Our target is thymidylate kinase from an Oscillospiraceae bacterium.

Here is the target's sequence: MKCQPKAAKFPAALDKQTSKCYNKKDISSERCAMTRPLFIVFEGIDGCGKSTQLRLLSEYLQKRGRRVVTTAEPTDSATGKMLREALAGRDPRTAAEMAALFTLDRIHHNIAEDGIENCLKNGCDMLSDRYYYSSLAYQGSLVDYEWVRHMNVDCPEIRRPDLCIFLDIAPTTALSRIGRRGEQKEIYEKEETLSLVRATFMRVFDTLTDNVAIIDAGGTPEEVAAQIVAVVEPLLN

And here is the starting binder, a nanobody, numbered sequentially along its chain: EVQLVESGGGLVQAGGSLRLSCVASGISIGLTQMAWYRQPPGNERDWVATIYLVRTEYADSVKGRFTVSRDNAKNTLYLQMNSLEPEDTATYYCWDSSENIWGQGTLVTVSS

Every structure and every effect on binding we discuss comes from computation, and none has been tested by experiment.

We begin with L53M, in the binder's CDR2, where the leucine rests against the target's Y138 and T193. Predicted binding is greatly reduced, so the starting design remains our best so far, the incumbent. Methionine keeps those neighbors and reaches the target's V197, while binder T32 picks up target L142. The contacts alone don't explain the loss, though a flexible chain may fit this helical surface less well than leucine does.

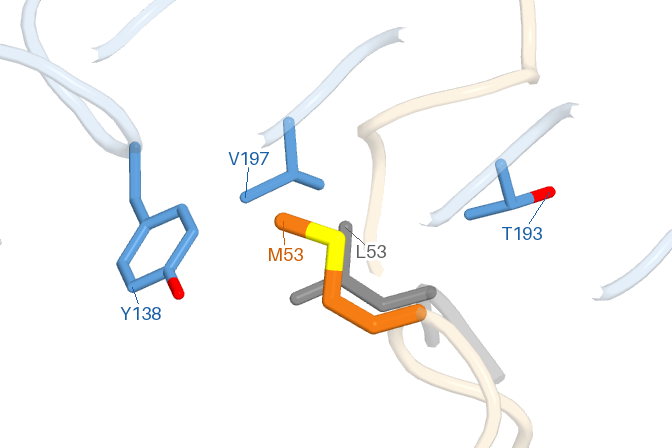
L53M is shown with target residues Y138, T193 and V197, with the old side chain in gray, the new one in orange and the target's residues in blue. Throughout, dashed lines are the polar contacts of just the one model drawn; a bond that most other predictions lack is treated as absent in the text.

The next swap is E57Y, also in CDR2. The glutamate lies against the target's A88, with no salt bridge. Here the predicted effect is positive, and this design becomes the incumbent. Tyrosine covers both L87 and A88 on the target, and new packing appears between binder Y37 and target P92, and between binder T50 and target A88. A broad ring probably suits this nonpolar patch better than a carboxylate does.

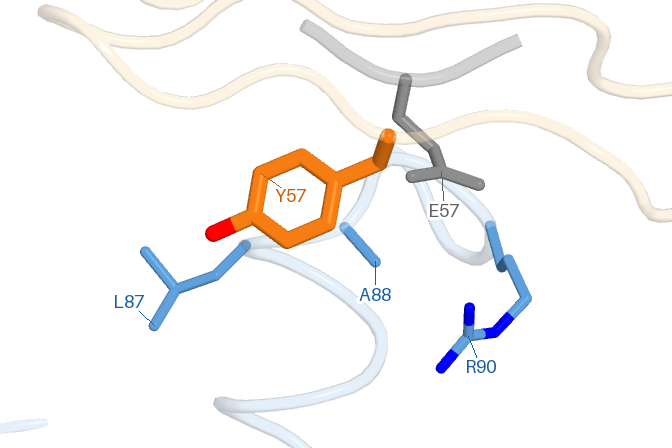
E57Y is shown beside the target's L87, A88 and R90.

With Y57 carried forward, we try R55K. This CDR2 arginine forms a salt bridge with the target's D46, but also sits near the target's positively charged R130. Predicted binding is essentially unchanged, and we keep arginine. Lysine preserves the bridge and no longer comes close to R130, which suggests that either basic side chain can serve D46.

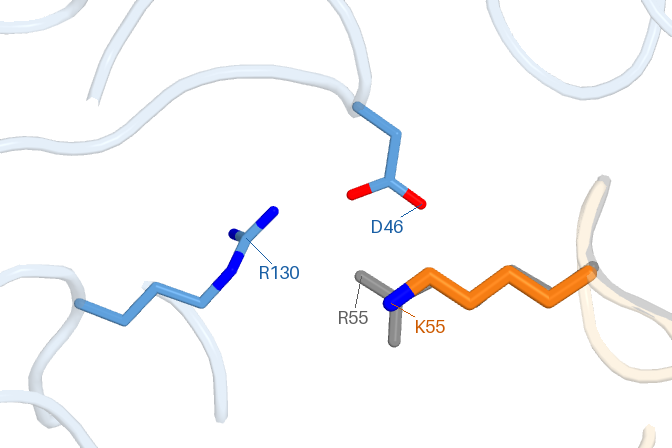
R55K appears with the target's D46 and R130.

Now to CDR3, for S97K. The serine's backbone is hydrogen-bonded to the backbone of the target's A95. The result is a large predicted loss. The modeled complex no longer settles into a reliable arrangement, so we can't read new contacts from it. Where the main chains approach this closely, a long, charged side chain may be hard to accommodate.

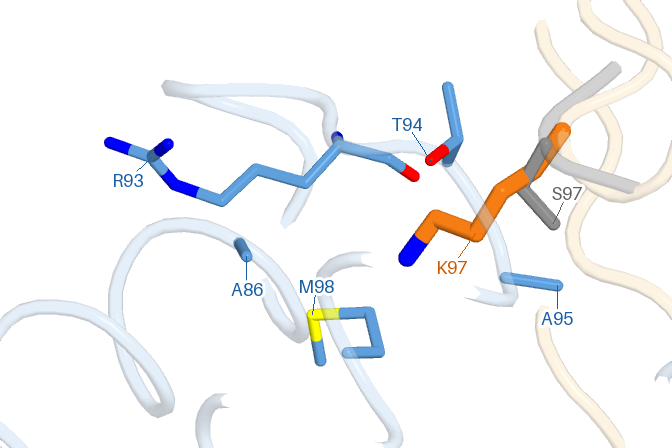
A close-up shows S97K with the target's A86, R93, T94, A95 and M98.

We return to binder position 53 with L53H. In the incumbent, the leucine touches the target's Y138, T193 and V197. Predicted binding stays about level, and leucine remains. Histidine holds on to Y138 and V197 but not T193, and the binder's framework R19 comes near the like-charged target K185. Since this polar ring is tolerated and methionine is not, shape may matter more here than hydrophobicity.

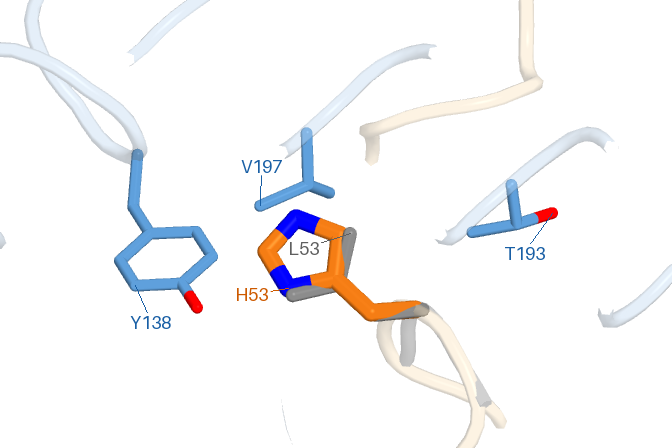
L53H is drawn with the target's Y138, T193 and V197.

This round brings T50K, in CDR2. The threonine sits against the target's A88 and G89 and hydrogen-bonds to the A88 backbone. The swap is predicted to impair binding. Lysine bonds instead to the target backbone at A86 and L87 and touches P92, while binder L31, T32 and S97 gain some packing. But notice what goes: binder Q33 loses its bonds to that same A86 and L87 backbone, and binder Y37 loses its bond to target G89. Lysine seems to displace an existing network.

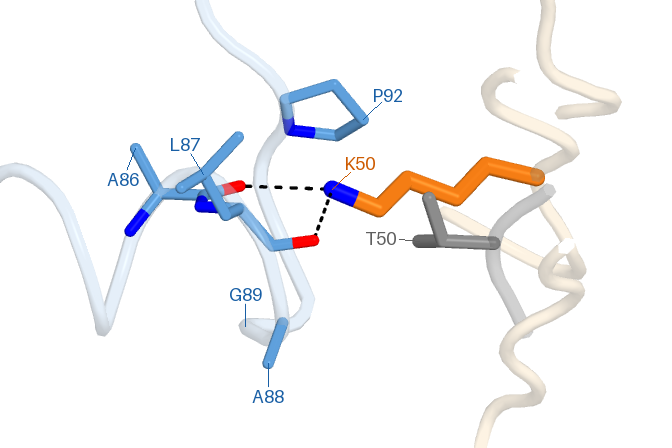
Here is T50K with the target's A86, L87, A88, G89 and P92.

Over in CDR1, we try L31G. The leucine only grazes the target's L142, L196 and V197. Predicted binding is much weaker. Glycine keeps just a faint contact with L142. Even light nonpolar coverage may be valuable here, and glycine could also loosen the loop.

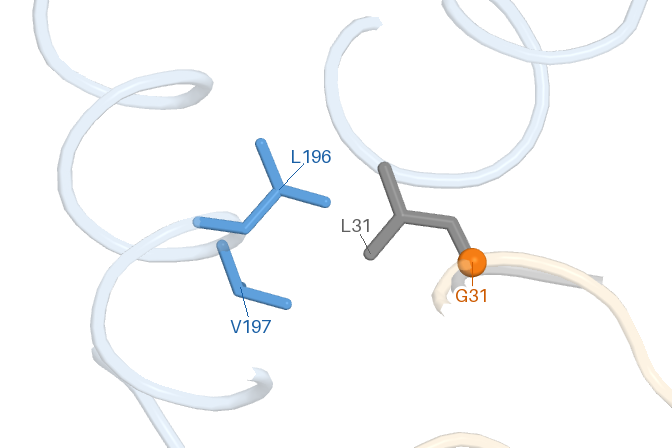
L31G is shown with the target's L196 and V197.

At the same position, L31K replaces those light leucine contacts with a long, basic side chain. The predicted effect is negative. Lysine does lie against the target's L196, but its charge ends up near the target's R203. Its hydrocarbon stem may restore some of what glycine lacks, while the repulsion probably counts against it.

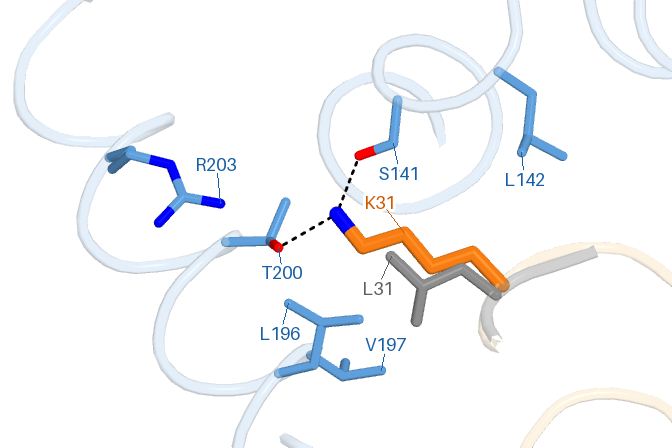
L31K appears among the target's S141, L142, L196, V197, T200 and R203.

Next comes T50Y, again replacing the threonine that nestles against the target's A88 and G89 and bonds to the A88 backbone. Predicted binding is reduced. Tyrosine spreads over target L87, A88 and G89 and bonds to the A86 backbone. Binder T32 and S97 gain packing, and binder R19 nears target K185. Yet the hydrogen bonds from binder Q33 and Y37 vanish, just as with lysine, so added bulk again appears to disturb the neighbors.

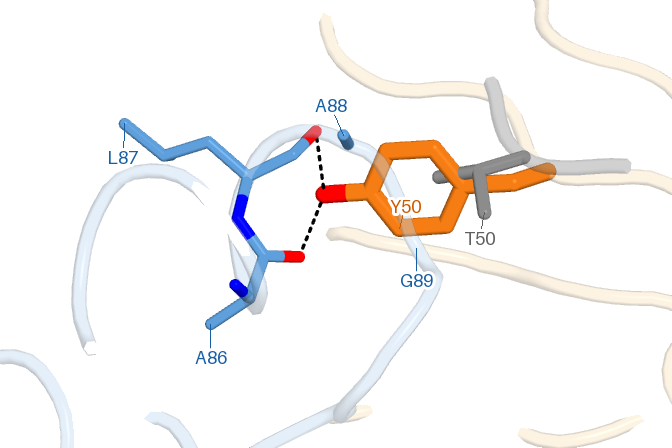
T50Y is drawn with the target's A86, L87, A88 and G89.

In CDR3, N100Q lengthens an asparagine that leans on the target's T94. We get a predicted loss. Glutamine carries the same amide and still touches T94, so the contacts offer no explanation. Perhaps the shorter side chain is simply easier to hold in place.

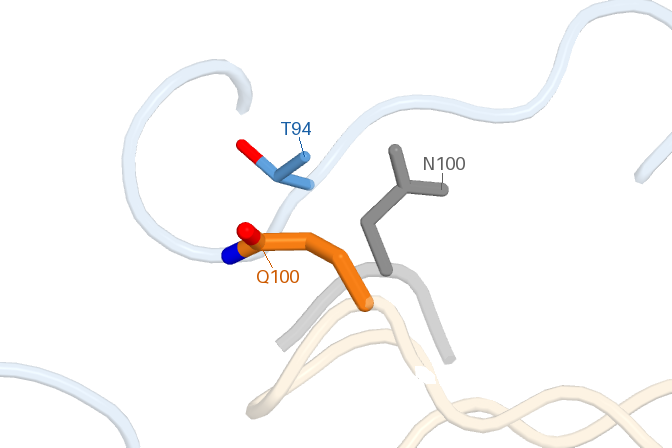
A close-up shows N100Q beside the target's T94.

Now consider Y52L, in CDR2, where the tyrosine presses against the target's L87. Predicted binding is weaker. Leucine still reaches L87, but binder Y57 loses its own contact with that residue. The ring at 52 may therefore help seat both tyrosines around the target's leucine.

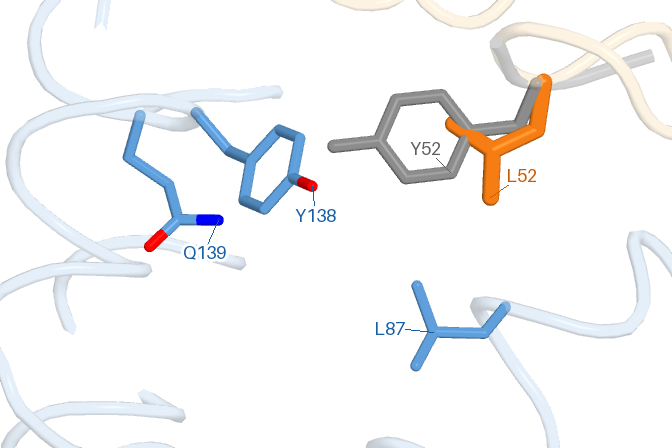
Y52L is shown with the target's L87, Y138 and Q139.

T50S removes just a methyl group from the threonine that meets the target's A88 and G89. This swap is predicted to impair binding. Serine merely brushes target G89 and P92, and the bond to the A88 backbone is gone. Binder Y57 gains a bond to the target's L87 backbone and binder S97 touches target T94, but binder Q33 loses its L87 bond, and binder Y37 lets go of target G89 and P92. With smaller and larger residues both disturbing this network, threonine's branched shape seems to matter.

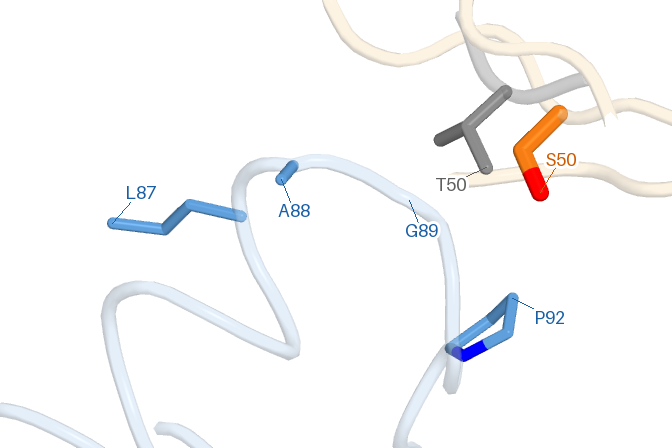
T50S appears with the target's L87, A88, G89 and P92.

With L53F, we put a phenyl ring where leucine meets the target's Y138, T193 and V197. Predicted binding is reduced. Phenylalanine touches the same residues, and binder T32 gains target L142, so the contacts don't account for the drop. One reading is that the site favors compact side chains, accepting leucine and histidine more readily than the longer phenylalanine and methionine.

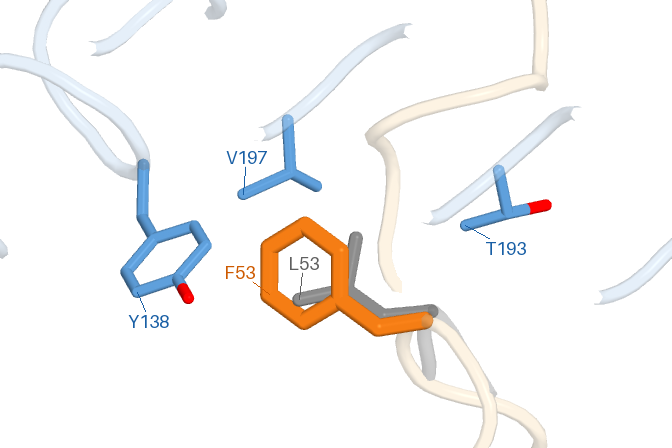
Here is L53F with the target's Y138, T193 and V197.

The next round is Y57M, replacing the tyrosine that covers the target's L87 and A88. The predicted effect is strongly negative. Methionine keeps only A88. Although binder T32 gains target L142, binder Y37 loses target P92, and binder W47 loses target A88 and R90. Like glutamate, methionine misses L87, which suggests that the ring's breadth matters and helps settle the neighboring framework against the target.

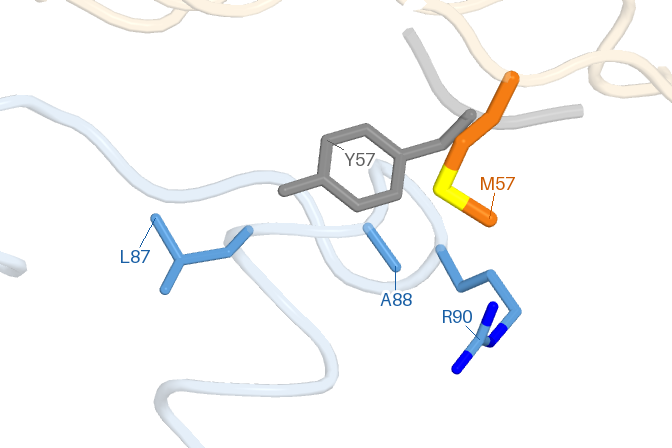
Y57M is drawn with the target's L87, A88 and R90.

Back in CDR3, we try S97N, at the serine whose backbone pairs with that of the target's A95. Predicted binding is improved, and we have a new incumbent. Asparagine preserves the backbone hydrogen bond and adds packing against target T94 and A95. A modest, neutral extension apparently fills space that serine leaves open, without lysine's length or charge.

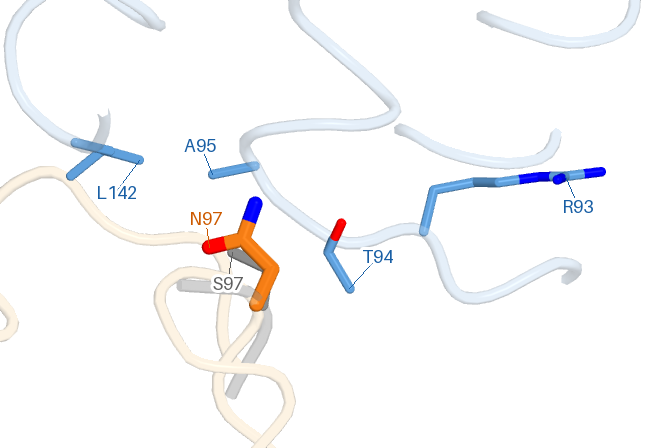
S97N is shown with the target's R93, T94, A95 and L142.

Carrying both Y57 and N97, we test T50E. The threonine still lies against the target's A88 and G89, bonded to the A88 backbone. Predicted binding is far weaker, and the model yields no dependable placement of the binder. Glutamate lacks threonine's shape, like the other replacements, and it may also press a negative charge against the target's backbone carbonyls.

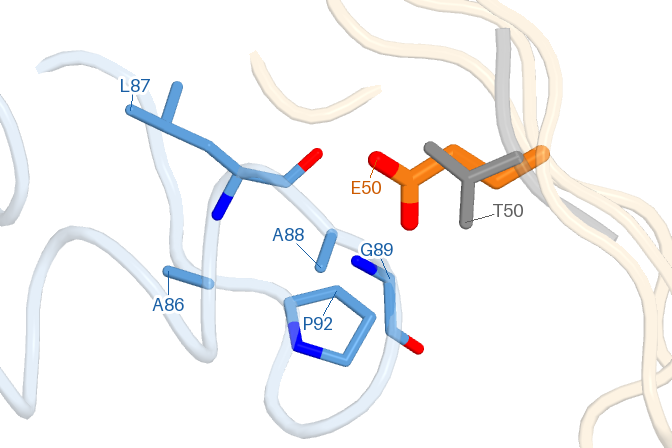
T50E appears with the target's A86, L87, A88, G89 and P92.

We turn to V54I, in CDR2, where valine is tucked against the target's D46, K190, T193 and L194. Predicted binding is about the same, so valine stays. Isoleucine meets the same neighbors, and its extra carbon seems to be tolerated without adding anything useful.

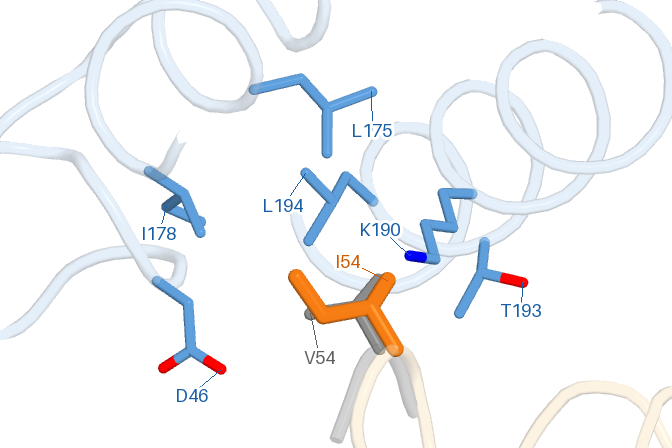
V54I is shown among the target's D46, L175, I178, K190, T193 and L194.

The best design overall therefore carries E57Y and S97N. Its predicted binding is much stronger than that of the start, and its interface is modeled with confidence.

Here is its sequence: EVQLVESGGGLVQAGGSLRLSCVASGISIGLTQMAWYRQPPGNERDWVATIYLVRTYYADSVKGRFTVSRDNAKNTLYLQMNSLEPEDTATYYCWDNSENIWGQGTLVTVSS

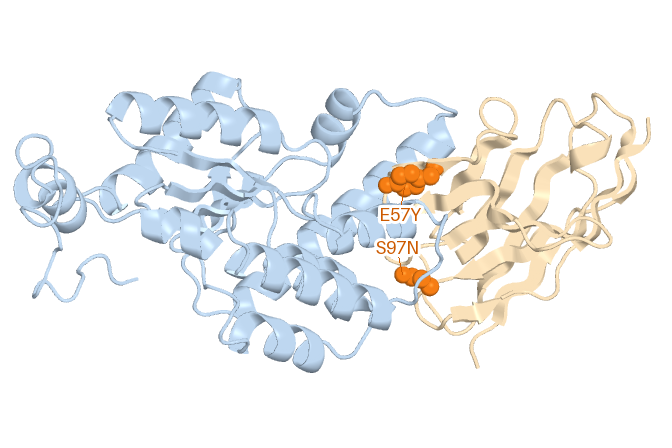
The whole final complex shows the target in pale blue, the binder in pale orange and the side chains that differ from the start as orange spheres.

So what does this target want from a binder? Along its stretch from A86 to P92, the predictions favor aromatic cover and hydrogen bonds to the backbone. Tyrosines at binder positions 52 and 57 share the target's L87, and framework W47 lies alongside. Threonine at binder position 50 bonds to the target backbone while leaving Q33 and Y37 in place to do the same.

Around the target's R93 to A95, they favor short, neutral amides: asparagine at binder position 97, with its backbone bond intact, and asparagine at 100. The binder's W95 also packs here, though it is never varied.

On the target's helical surface, formed by Y138, T193, L194, L196 and V197, they favor compact, mostly nonpolar side chains: leucine at binder position 31, leucine or histidine at 53, and valine or isoleucine at 54. Next door, arginine or lysine at 55 pairs with the target's D46.

The predictions argue against glycine or lysine at binder position 31, lysine at 97, glutamine at 100, methionine or phenylalanine at 53, giving up either tyrosine ring, and every replacement tried for T50. Above all, they favor added packing that leaves existing hydrogen bonds intact, since a swap can make new contacts and still weaken predicted binding.